Target, a PilZ domain-containing protein from Bacillaceae: MGDRRYKRNEAFRYDFGKPLNCEYRQIKVVHDNIEIKSAPNAGEILNISPNGLQLSSEKGNRNLKNGEKVEFTFTLATEPFVMIGEVVWEKNEFHSTLYGVKFLTLGMEKAIVDDLKKFAKNQLKK

Starting binder, a nanobody (VHH): QVQLQESGGGLVQAGGSLRLSCAASGRNLGLNVRGWFRQAPGKEREFVTAIVWYDDSTNYADSVKGRFTISRDNAKNTAYLQMNSLKPEDTAVYYCAGLKGVFSTSPESYDYWGQGTQVTVSS

Here is the predicted structure of the unmutated complex.
Amino acid sequence: MGDRRYKRNEAFRYDFGKPLNCEYRQIKVVHDNIEIKSAPNAGEILNISPNGLQLSSEKGNRNLKNGEKVEFTFTLATEPFVMIGEVVWEKNEFHSTLYGVKFLTLGMEKAIVDDLKKFAKNQLKK
Amino acid sequence: QVQLQESGGGLVQAGGSLRLSCAASGRNLGLNVRGWFRQAPGKEREFVTAIVWYDDSTNYADSVKGRFTISRDNAKNTAYLQMNSLKPEDTAVYYCAGLKGVFSTSPESYDYWGQGTQVTVSS
């Protein structure tokens, strides 16, 4: 299972036993702060915290680069999240590429924690 | 849910100034873009300005560049629109708007709207 708990004043990281499906889109800034989004890519979230996530993407997908902004859409327990993040590392694997992502979107930390608690409860009910 | 509340509208003479505020409240305040649109009678709602909340980058409609300034106070979850050198053509209902995705000038991209505040500029 992964790291599921932390003290009230510390962030925690939830490891998904079965990776969580998501969509992600690359964001390009062209001129005058105009932003263009790529077509959606399917990805998997391996773990998440209030501050970021680890993305696994199949080798057929477009490669992300360090510093690139990415929009993520995913659902934990209730309504979909839309989060903007920045890629901070990558690691090549045999069938996939892993990416570390820090969140840029402000003000979502409590929402993520609350939904992860609900998600974890639901996983224990089987 | 996110709620947006505008304030600061009113009547002002041409050449004057007004400052609009847009306070966001509610749960899950992940509005990555916040800004203003305006609508004059008989016209379509048009883009005025927006700010990208996490990096302060801004965009302005050509008709307001140099006269209007958008800013934010993240601690108060409030955006501000300073409107200077107002013209009769600026008369409209001004709507605060927000979206969770990336910047857009299209009103159809914005999911969250305030109630609107009237700005009237007399000659």
């Amino acid at each position: 299972m992964g790291d599921r708990r932390y003290k009230r004043n510390e962030a925690f990281r939830y490891d998904f036993g079965k990776p969580l499906n998501c969509e992600y889109r690359q964001i390009k800034v062209v001129h005058d702060n105009i932003e263009i989004k790529s077509a959606p890519n399917a990805g998997e979230i391996l773990n998440i915290s209030p501050n970021g996530l680890q993305l696994s993407s199949e080798k057929g997908n477009r490669n992300l680069k360090n510093g690139e902004k990415v929009e993520f859409t995913f659902t934990l327990a209730t309504e979909p999240f839309v989060m903007i993040g920045e890629v901070v590392w990558e690691k090549n694997e045999f069938h996939s590429t892993l990416y570390g992502v820090k969140f840029l979107t402000l003000g979502m930390e409590k929402a993520i924690v609350d939904d992860l608690k609900k998600f974890a409860k639901n996983q224990l009910k089987k | 849910q996110v709620q947006l509340q505008e304030s600061g509208g009113g009547l002002v003479q041409a050449g004057g100034s007004l400052r609009l505020s847009c306070a966001a409240s509610g749960r899950n305040l992940g509005l990555n873009v916040r800004g203003w649109f305006r609508q004059a009678p008989g016209k379509e709602r048009e883009f005025v300005t927006a700010i990208v909340w996490y990096d302060d980058s801004t965009n302005y409609a050509d008709s307001v560049k140099g006269r209007f300034t958008i800013s934010r106070d993240n601690a108060k979850n409030t955006a501000y629109l300073q409107m200077n050198s107002l013209k009769p053509e600026d008369t409209a209902v001004y709507y605060c708007a927000g979206l969770k995705g990336v910047f857009s000038t299209s009103p159809e991209s914005y999911d969250y709207w305030g109630q609107g505040t009237q700005v009237t500029v007399s000659s």

The site combined strands, loops and a helix of the target. Initially, the binder's CDR1 lay against target I84, T105, M108 and A111, CDR2 against target K69, I84, L104 and L106, and CDR3 across the target strand residues I27, E35, K37 and V82. Numbering is sequential along each chain and follows no antibody scheme.

Every structure and binding outcome described here was computed rather than measured. Each variant carried one substitution and was compared with its parent, the best design up to that point.

## L29Y

Binder L29, in CDR1, only grazed target L106, G107 and M108. For binding the target, L29Y was predicted to be detrimental. The tyrosine lay against target E79 instead, suggesting that the larger, more polar ring fitted poorly in the leucine's place.

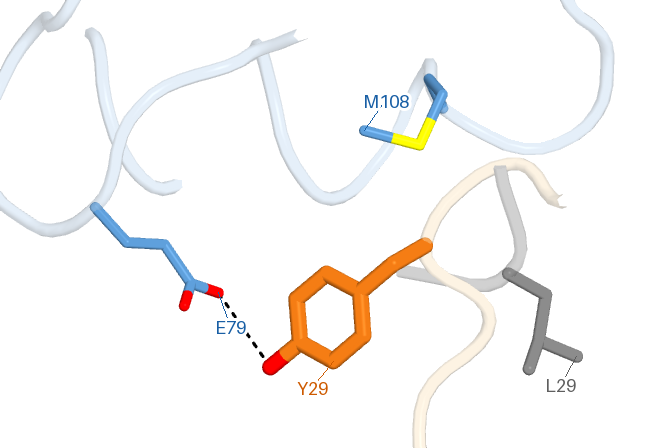
L29Y near target E79 and M108, with the old side chain in gray, the new one in orange and target residues in blue. In every panel, a dashed line is a polar contact in that particular model; the text counts only contacts that most of the models share.

## N28D

Binder N28, in CDR1, rested on the target helix at M108 and A111. In the N28D variant, modelled recognition of the target was about equal to that of the parent, which was retained. The similarly sized aspartate kept both contacts, and its negative charge near target E79 carried no evident net cost.

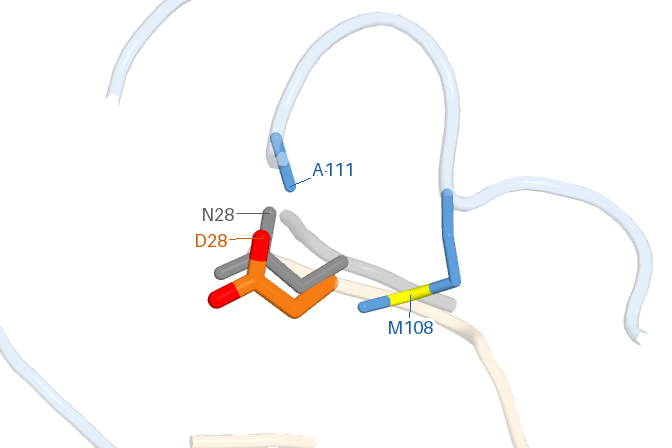
N28D with target M108 and A111.

## D56G

Binder D56, in CDR2, had no consistent contact with the target. According to the prediction, D56G made the binder no better or worse at holding the target, and it was not adopted. Glycine also found no partner, so this side chain probably contributed little.

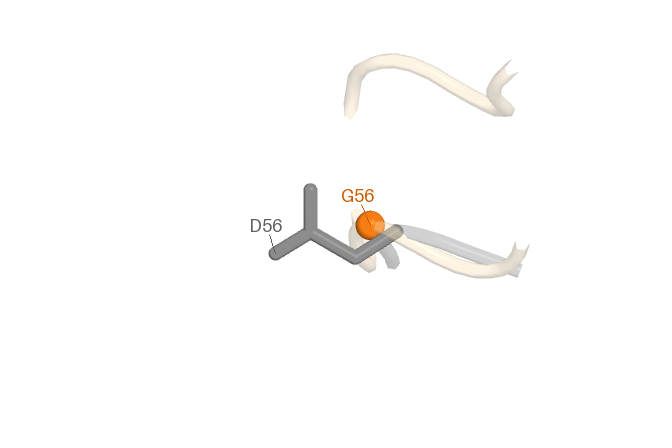
D56G, with no target residue close enough to be drawn.

## S57H

Binder S57, in CDR2, lightly brushed target N33. Given S57H, the variant was expected to roughly equal the parent in binding, and serine stayed. Histidine made the same marginal contact, apparently adding bulk without a useful interaction.

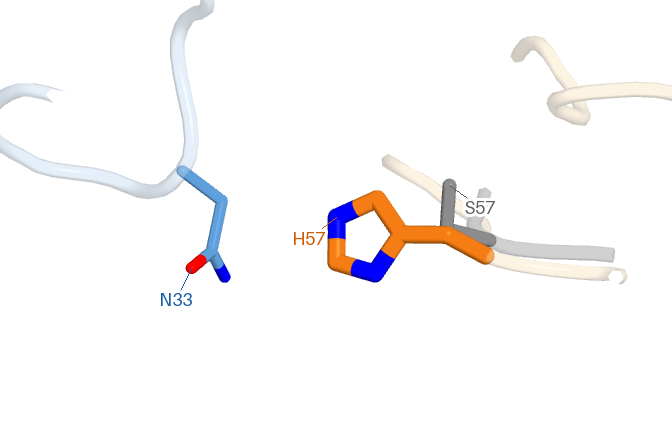
S57H beside target N33.

## G30D

Binder G30, in CDR1, skimmed target T105, L106 and M108. As far as predicted binding went, G30D was detrimental. The aspartate pressed against target M108, and binder Y54 gained a hydrogen bond to target K69. The cost of placing a charge against a nonpolar methionine, or of losing glycine's backbone freedom, may have outweighed these gains.

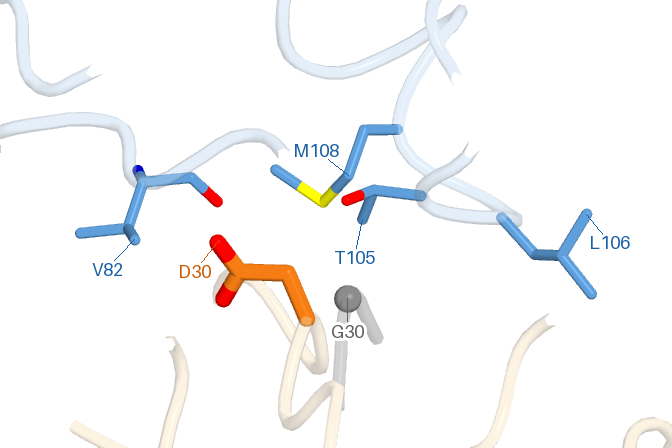
G30D with target V82, T105, L106 and M108.

## S57R

Binder S57, with its faint contact to target N33, was next replaced by arginine. In the S57R variant, computed recognition of the target was improved, and this design became the parent.

Arginine lay along target N33 and formed a salt bridge with target E35, despite the nearby positive charge of target K69. Elsewhere, binder N28 gained a hydrogen bond to target E79, binder F103 met target E35, and binder T105 met target I34. Since histidine had made no difference, the benefit probably came from combining reach with a positive charge.

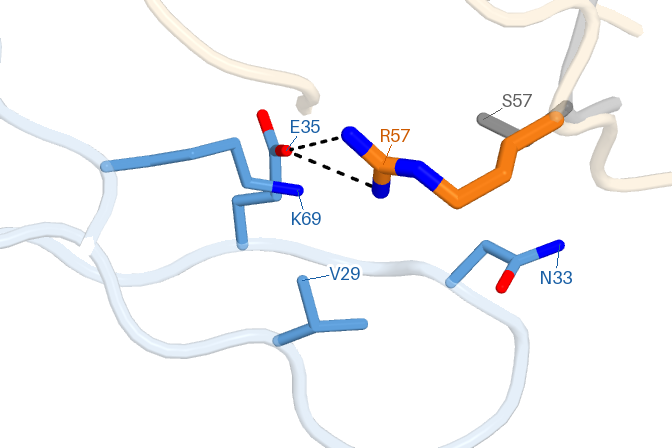
S57R with target V29, N33, E35 and K69.

## T58V

Binder T58, in CDR2, hydrogen-bonded to target N33 through its backbone. According to the prediction, T58V left the binder's hold on the target about the same, and it was not carried forward. Valine preserved the bond, as would be expected of a main-chain interaction.

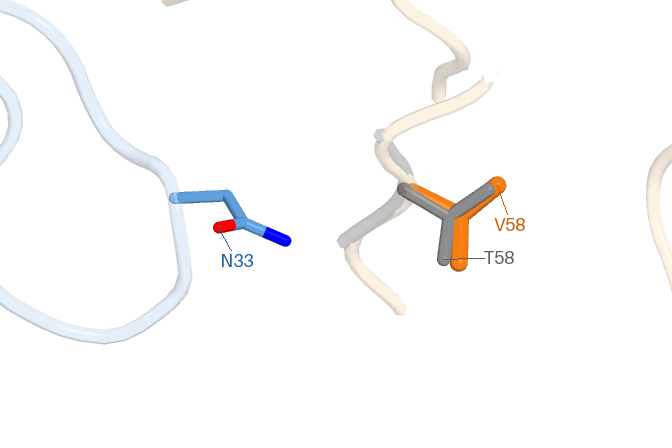
T58V beside target N33.

## N32R

Binder N32, in CDR1, sat against target I84 and T105 and hydrogen-bonded to the latter. Given N32R, the variant was expected to fall far short of the parent in binding. The complex could not be modelled reliably, so no new contacts could be assigned. A long, charged side chain plausibly could not fit where the compact amide had been.

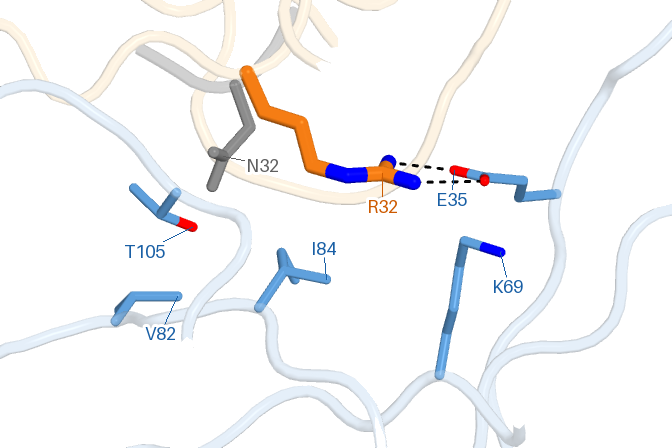
N32R with target E35, K69, V82, I84 and T105.

## Y54H

Binder Y54, in CDR2, covered a hydrophobic patch formed by target I84, L104 and L106. In terms of modelled binding, Y54H was detrimental. Histidine retained only target L104. Binder N32 also lost its packing and hydrogen bond with target T105, and binder T105 lost contact with target I34. The smaller, more polar ring probably covered the patch too poorly to keep neighbouring residues seated.

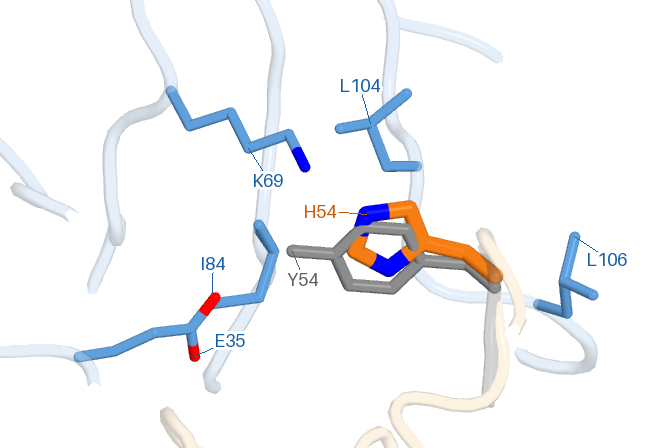
Y54H with target E35, K69, I84, L104 and L106.

## Y54L

Leucine was then placed at binder Y54, over the same three hydrophobic target residues. In the Y54L variant, predicted recognition of the target was far poorer than in the parent.

Leucine reached target I84 and L104 but not L106. Binder N32 lost its contact with target I84 and its hydrogen bond to target T105, and binder N28 lost its bond to target E79. A new salt bridge between binder R27 and target D115 did not compensate. Together with Y54H, this suggested that the patch needed tyrosine's broad aromatic surface, and that hydrophobicity alone was insufficient.

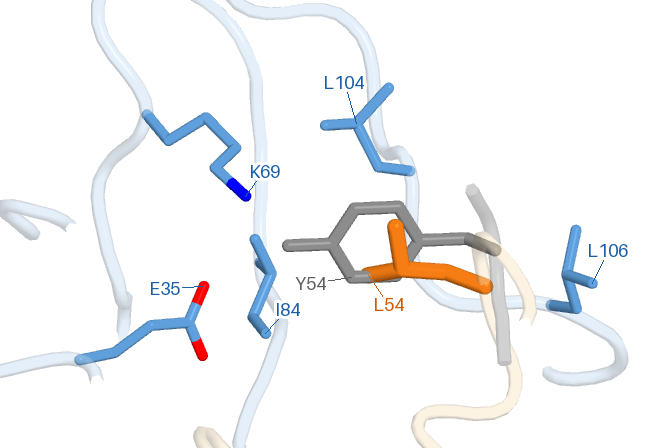
Y54L with target E35, K69, I84, L104 and L106.

## F103L

Binder F103, in CDR3, lay against target I34 and E35, and its backbone hydrogen-bonded to that glutamate, including to its main chain. According to the prediction, F103L made the binder better at holding the target, and it joined S57R in the parent. Leucine kept the backbone bonds while its packing shifted to target N33 and I34. The smaller aliphatic side chain may have fitted this strand edge more comfortably.

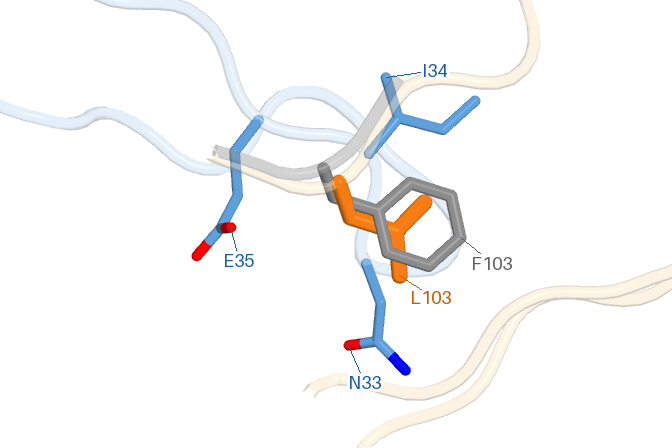
F103L with target N33, I34 and E35.

## L103H

The new binder L103 contacted target N33 and I34 and was bonded through its backbone to target E35. Given L103H, the variant was expected to fall short of the parent in binding. Histidine kept all these interactions and added packing against target E35, while binder N59 gained packing against target D32. The contacts therefore did not explain the decline, although partly burying a polar ring beside an isoleucine may have been costly.

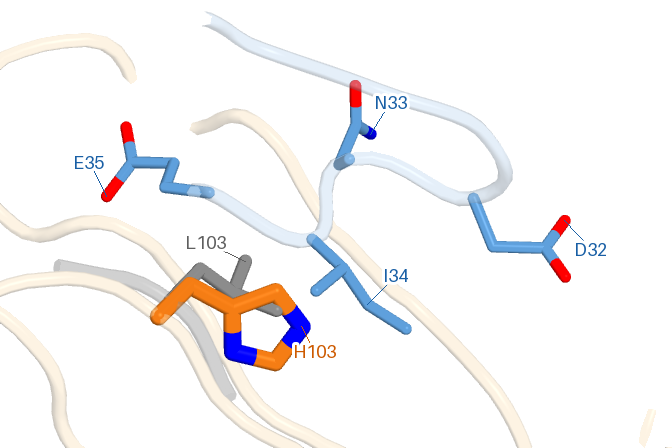
L103H with target D32, N33, I34 and E35.

## R57Y

Binder R57 ran along target N33 and paired with target E35. For predicted binding, R57Y was strongly detrimental. Tyrosine touched target V29 and N33 but could not form the salt bridge. Binder L103 lost its bond to the main chain of target E35, and binder L103 and T105 both lost contact with target I34. Arginine thus appeared to help seat CDR3 as well as supply a complementary charge.

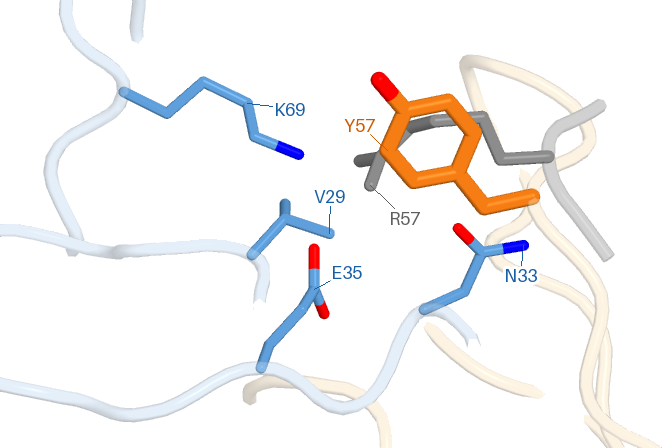
R57Y with target V29, N33, E35 and K69.

## T58A

Binder T58, bonded through its backbone to target N33, was shortened to alanine. In the T58A variant, computed recognition of the target roughly matched that of the parent, which was kept. The bond persisted, and a new salt bridge between binder K65 and target D32 brought no clear benefit. As with valine, the side chain seemed to matter little.

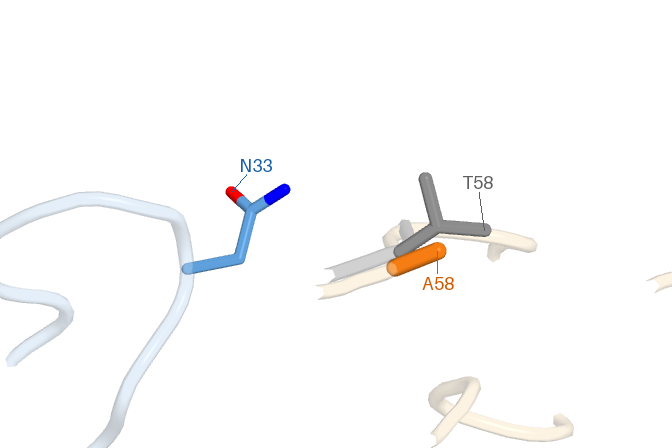
T58A beside target N33.

## N59K

Binder N59, in CDR2, hydrogen-bonded to the backbone of target D32. According to the prediction, N59K made the binder worse at holding the target. Lysine contacted target D32 and I34 and formed a salt bridge with the former, but the hydrogen bond disappeared and binder T105 lost contact with target I34. A salt bridge to a loop was perhaps worth less than the interactions it displaced.

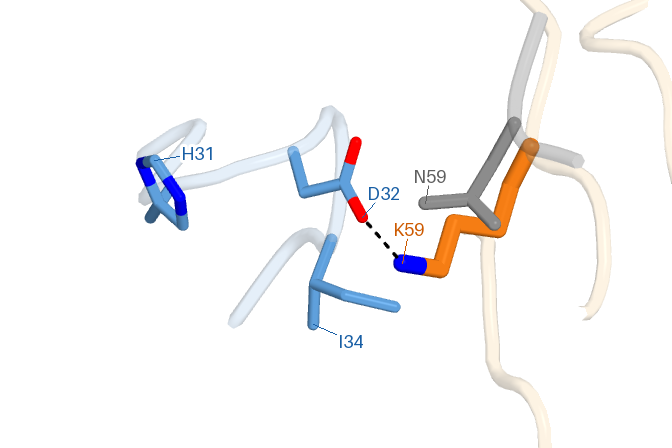
N59K with target H31, D32 and I34.

## The final design and the target's preferences

The best design carried S57R and F103L and was predicted to bind far better than the starting nanobody.

Final sequence: QVQLQESGGGLVQAGGSLRLSCAASGRNLGLNVRGWFRQAPGKEREFVTAIVWYDDRTNYADSVKGRFTISRDNAKNTAYLQMNSLKPEDTAVYYCAGLKGVLSTSPESYDYWGQGTQVTVSS

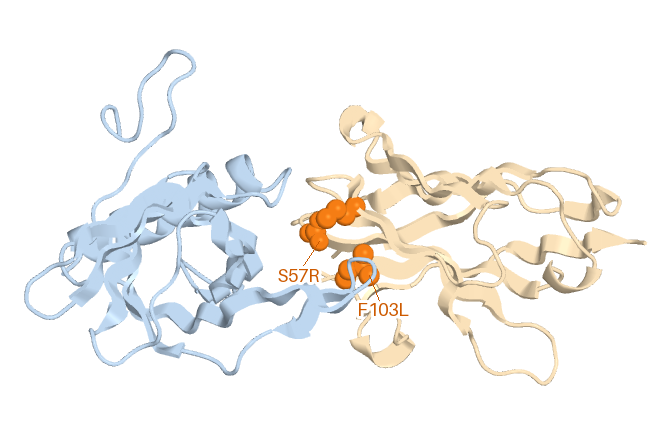
The whole final complex, with the target in pale blue, the binder in pale orange and the side chains that differ from the start as orange spheres.

The predictions favored a binder that engaged two regions of the target. At the hydrophobic patch of target I84, L104 and L106, they favored a broad aromatic side chain, binder Y54, together with a compact amide, binder N32, bonded to target T105. Along target D32 to E35, they favored the long, positive binder R57 paired with target E35, the aliphatic binder L103 with its backbone bonded to the strand, and the amide of binder N59 bonded to the target backbone. Binder W53, K100 and V102 also contacted the target but were never varied.

Binder positions 28, 56 and 58 tolerated the substitutions tried, without gain. The predictions disfavored tyrosine at binder position 29, aspartate at 30, lysine at 59 and histidine at 54 or 103, and most strongly arginine at 32, leucine at 54 and tyrosine at 57. A new salt bridge did not by itself ensure better predicted binding, and both favored substitutions left the existing backbone hydrogen bonds in place.